Side-chain changes in an antibody Fv directed at a Sphingomonas DUF6894 family protein

The starting design is an antibody Fv that sits across several strands and a protruding loop of a DUF6894 family protein from an unclassified Sphingomonas. None of these binders has been made or assayed, and all structures and outcomes are computed.

Target sequence: MQRFFIHVWNGTGFVPDEEGQELPGPEAAVETAIDSVRSIVSEDARYGLIDLDGRVRVDDARGQTVAELAFRDAFTLRLEGDGS

Starting design: VH: EVQLVESGGGLVQPGGSLRLSCAASGFTYSDYNVHWVRQAPGKGLEWVAEFNSKGDETYYADSVKGRFTISADTSKNTAYLQMNSLRAEDTAVYYCARGFYDEEFGTQLNYPAYWGQGTLVTVSS VL: DIQMTQSPSSLSASVGDRVTITCRASQSVYWSLAWYQQKPGKAPKLLIYSASQLLSGVPSRFSGSRSGTDFTLTISSLQPEDFATYYCQQRASDVYTFGQGTKVEIK

Numbering is sequential along each chain. Binder residues carry VH or VL, and unprefixed residues belong to the target. In CDR-H3, VH F105 lies against W9, F14, R55 and R57, while VH E104 and VH D102 form salt bridges with R55 and R57, respectively. In the target loop, R62 meets VH E50, VH Y59, VL D94 and VL Y96, and Q64 hydrogen-bonds to VL R91. VL W31 pairs backbone to backbone with V66. Each mutant is built on and compared with the incumbent, the best design so far.

Our model suggests that VH Y111->E with VL Y30->R hinders recognition of the target. In CDR-H3, VH Y111 hydrogen-bonds to the T65 backbone, and in CDR-L1, VL Y30 rests on P26, E27 and V66. The mutant has no reliable pose. Charge may suit these sites poorly, but either change could be responsible.

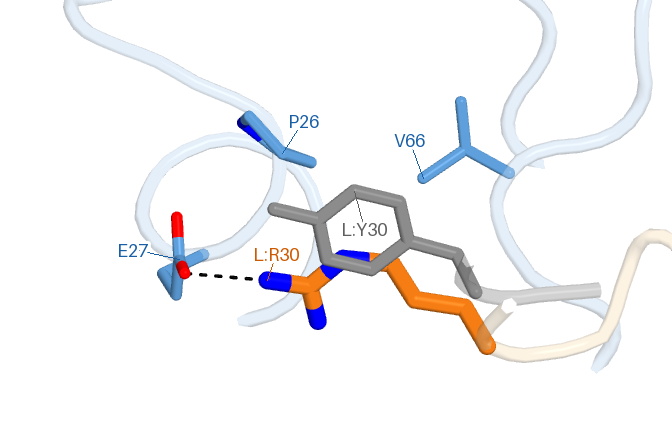
VL Y30->R near P26, E27 and V66, with the old side chain gray, the new one orange and target residues blue. In every panel, a dashed line is a polar contact in that particular model; the discussion ignores those that don't recur across predictions.

Engineered into the incumbent, VH Y111->F is predicted to preserve binding. Without the hydroxyl, the hydrogen bond to T65 disappears and the ring only grazes that residue, so this bond appears dispensable. The starting design remains the incumbent.

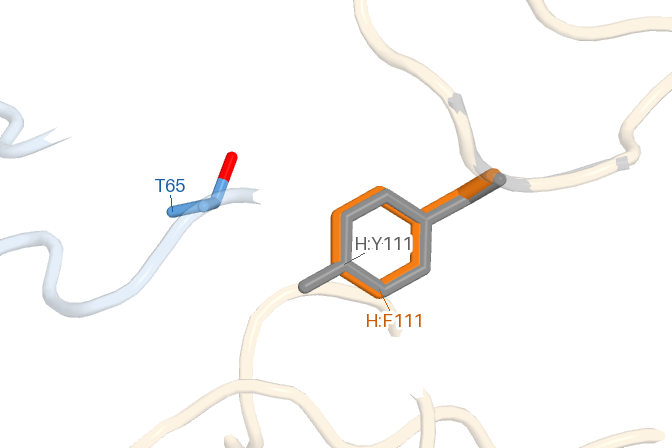
VH Y111->F beside T65, with the old binder laid onto the new pose.

For variant VH E104->Q, computed affinity roughly matches the incumbent's. The neutral amide gives up the salt bridge and packing with R55, keeping only faint contact with R55 and F14. The charge pair evidently adds little, and the change is not kept.

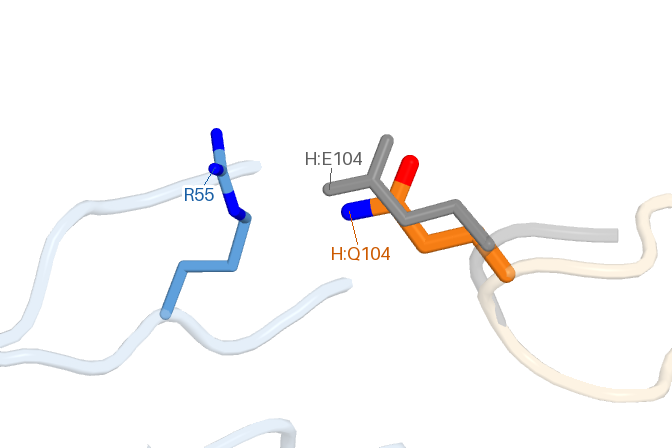
VH E104->Q beside R55.

The model suggests that combining VH Y59->K, VH N110->K and VH Y111->L severely hinders recognition. VH Y59, in CDR-H2, packs against R62, and VH N110 hydrogen-bonds along the loop from R62 to Q64. No dependable pose emerges. Two lysines near R62 could repel it, although no single change can be blamed.

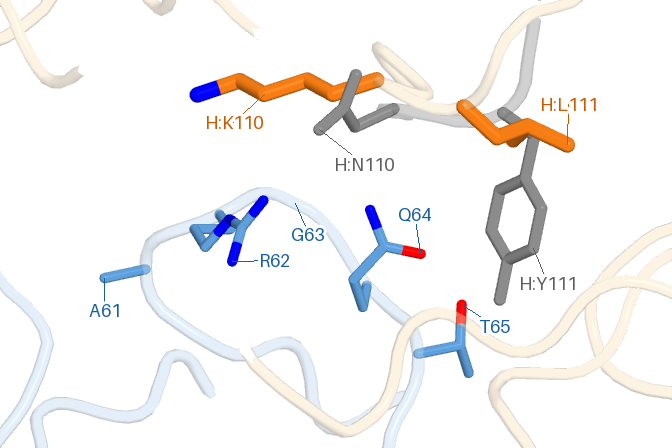
VH N110->K and VH Y111->L beside the loop from A61 to T65, with the variant laid onto the earlier design's pose.

Introduced together, VH Y111->V and VL S93->G are predicted to tighten binding. Valine loses the bond to T65 and just brushes Q64, while the CDR-L3 glycine loses a backbone hydrogen bond to R62. These thinner contacts do not explain the gain, and neither change is isolated. The mutant becomes the incumbent.

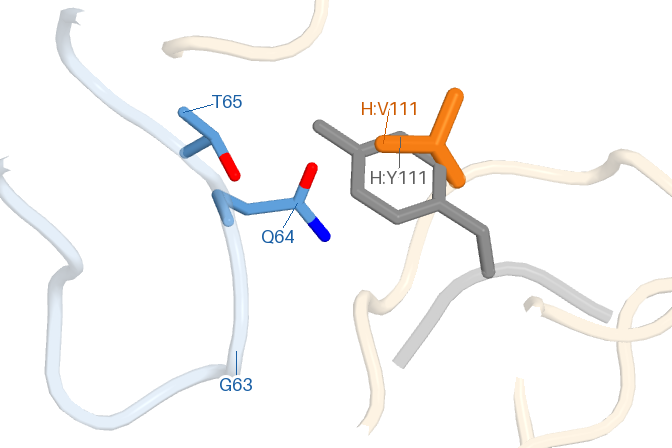
VH Y111->V near G63, Q64 and T65.

For variant VH D102->N, VH E104->A and VL G93->D, predicted affinity falls far below the incumbent's, and the pose is uncertain. The changes remove the acidic partners of R57 and R55 and add an acid near R62. Because neutralizing VH E104 alone is tolerated, suspicion falls more on the other two changes, or on losing both salt bridges at once.

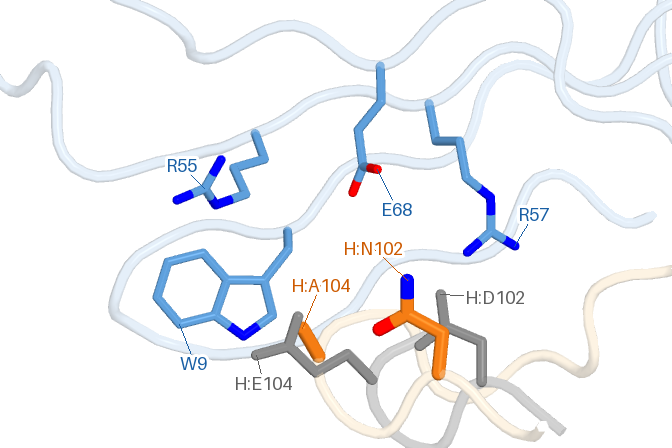
VH E104->A and VH D102->N near W9, R55, R57 and E68.

Our model suggests that VL Q53->R has little effect on recognition. This CDR-L2 glutamine scarcely reaches E68 in the incumbent. Arginine packs against E68 and forms a salt bridge, but also approaches the positive R55. Attraction and repulsion may cancel, and the glutamine stays.

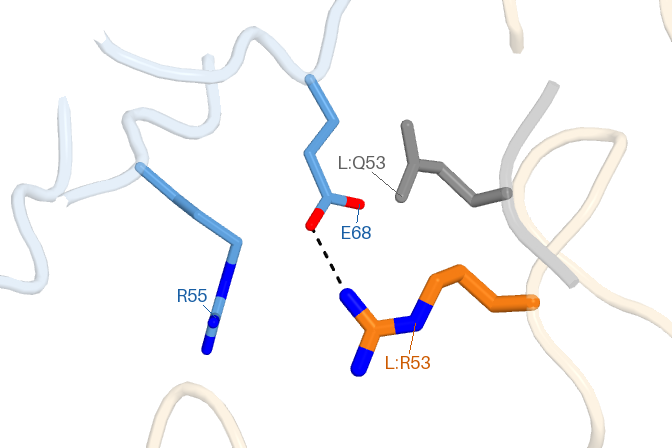
VL Q53->R near R55 and E68.

Placed in the incumbent, VL Y30->L tightens modelled binding. Leucine keeps the contact with P26 and gives up those with E27 and V66, while neighboring VL W31 gains packing on L69. A smaller nonpolar side chain may let CDR-L1 settle more closely against the target. The change is carried forward.

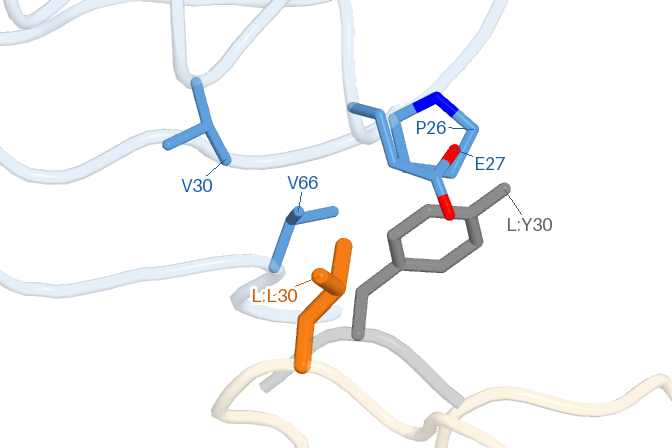
VL Y30->L near P26, E27, V30 and V66.

For variant VH F105->G, VH L109->M and VL S50->R, expected affinity is about level with the incumbent's. Glycine forfeits the ring's packing on H7, W9, F14, R55 and R57, and methionine loosens the contact with R57. The CDR-L2 arginine still lies on T65 and adds a salt bridge to E68, though close to R57. Gains may offset losses, so the result does not show that the ring is expendable. None of these changes is kept.

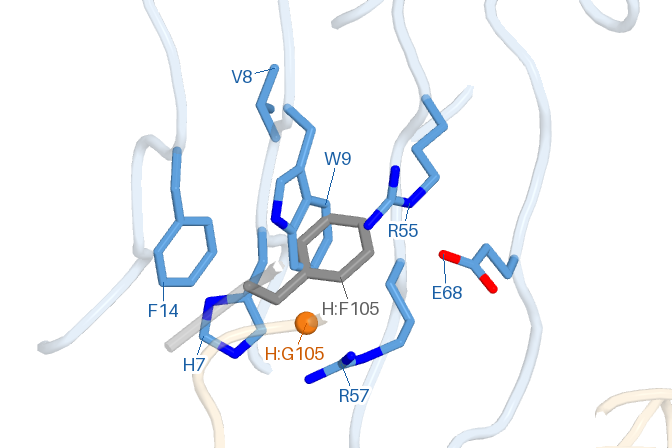
VH F105->G near H7, W9, F14, R55 and R57.

The model suggests that VL R91->K hinders recognition. This CDR-L3 arginine both packs on and hydrogen-bonds to Q64, whereas lysine only packs. Since the charge is unchanged, the reach and bonding geometry of the guanidinium group probably matter. Arginine is retained.

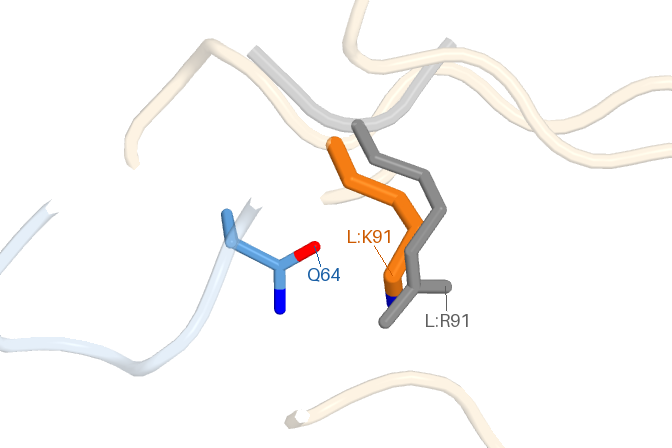
VL R91->K beside Q64.

Engineered into the incumbent, VL L30->I with VL D94->W is predicted to loosen binding sharply. VL L30 rests on P26, and VL D94 holds R62 through a salt bridge and a backbone hydrogen bond. The mutant cannot be placed with confidence. A bulky indole replacing the acid is a plausible cause, but the branched isoleucine may contribute.

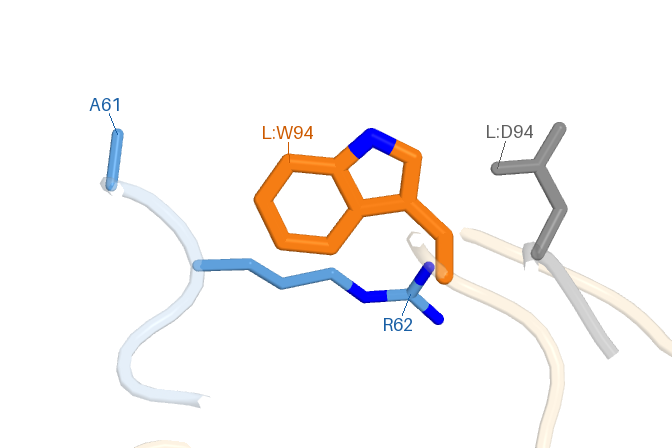
VL D94->W near A61 and R62, with the variant laid onto the earlier design's pose.

For variant VL Y96->L, computed affinity decreases relative to the incumbent. The CDR-L3 tyrosine packs on R62 and hydrogen-bonds to both R62 and Q64. Leucine makes no lasting contact, and the backbone bond from VL D94 to R62 also disappears. The tyrosine, which stays, seems to help hold the target loop in place.

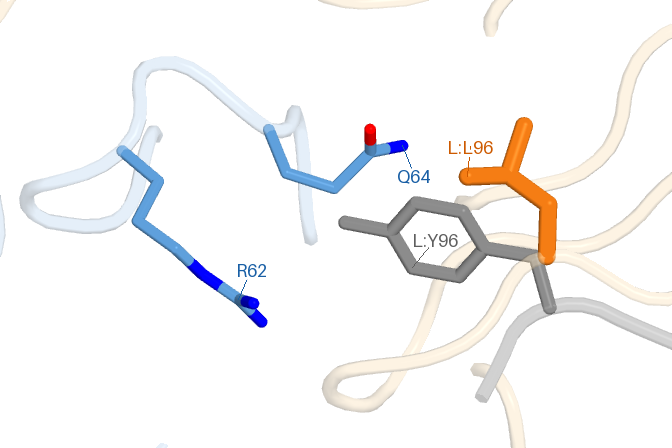
VL Y96->L near R62 and Q64.

Our model suggests that VL G93->T with VL D94->M hinders recognition. Threonine, like glycine, hardly meets R62. Methionine keeps the backbone hydrogen bond but cannot form the salt bridge. Losing the acid is a likely cause, consistent with the tryptophan mutant, although it is never removed alone. Neither change is kept.

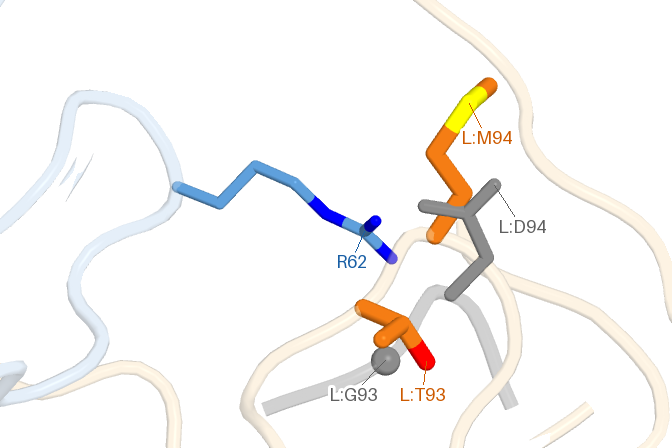
VL D94->M and VL G93->T beside R62.

Added to the incumbent, VH G55->V is predicted to tighten binding. This CDR-H2 glycine has no persistent target contact, whereas valine packs against A61. A small nonpolar side chain apparently extends the interface to the edge of the target loop. The mutant becomes the incumbent.

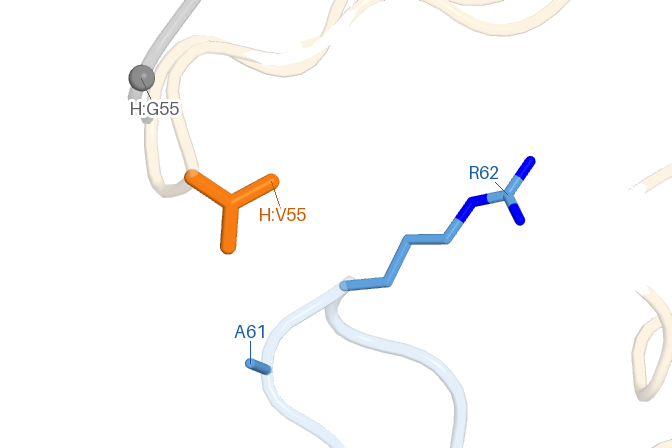
VH G55->V near A61 and R62.

For variant VH S30->D, VH Y59->L and VH V111->Y, predicted affinity increases over the incumbent's. VH position 30, in CDR-H1, stays clear of the target, and leucine has less contact with R62 than VH Y59 does. The restored VH Y111 packs on T65, where valine has no stable contact. Elsewhere, VH V55 shifts from A61 to R62, VL W31 gains V30, and VH E50 loses its salt bridge to R62. The added packing may explain the gain, but credit cannot be divided. All three changes are kept.

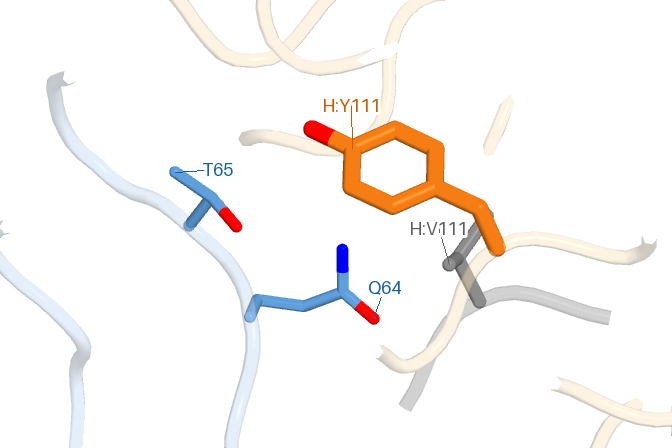
VH V111->Y near Q64 and T65.

This mutant is the best design overall, with a confidently modelled interface and far better predicted binding than the start. It carries VH S30->D, VH G55->V, VH Y59->L, VL Y30->L and VL S93->G.

Final design: VH: EVQLVESGGGLVQPGGSLRLSCAASGFTYDDYNVHWVRQAPGKGLEWVAEFNSKVDETLYADSVKGRFTISADTSKNTAYLQMNSLRAEDTAVYYCARGFYDEEFGTQLNYPAYWGQGTLVTVSS VL: DIQMTQSPSSLSASVGDRVTITCRASQSVLWSLAWYQQKPGKAPKLLIYSASQLLSGVPSRFSGSRSGTDFTLTISSLQPEDFATYYCQQRAGDVYTFGQGTKVEIK

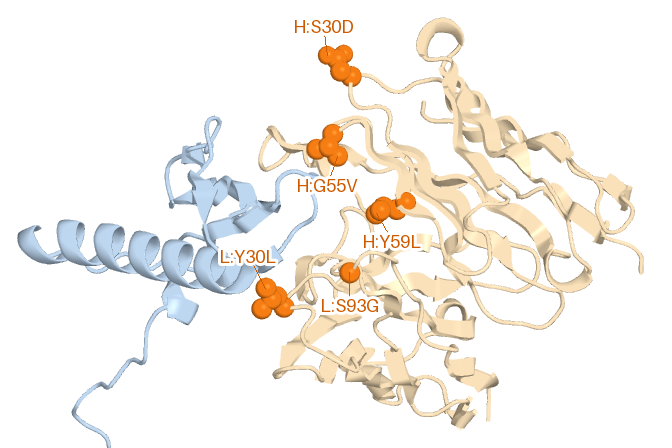
The whole final complex, with the target pale blue, the binder pale orange and side chains that differ from the start as orange spheres.

The predictions favor a binder that encloses the loop from A61 to T65, with tyrosine at VL 96, arginine at VL 91 and a small nonpolar side chain at VH 55. R62 has an acidic partner throughout, VH E57 in the final model, and both mutants replacing VL D94 fare worse. Beside the loop, the models favor leucine over tyrosine at VL 30 against P26, with VL W31 covering V30, A67 and L69. On the strands, the best design keeps VH D102 paired with R57 and VH F105 on W9 and R55, though neither is tested alone. Charge at VH 104 or VL 53 brings no clear predicted benefit. The changes to avoid are lysine at VL 91, leucine at VL 96 and, less certainly, added positive charge near R62 or loss of the acids facing R57 and R62.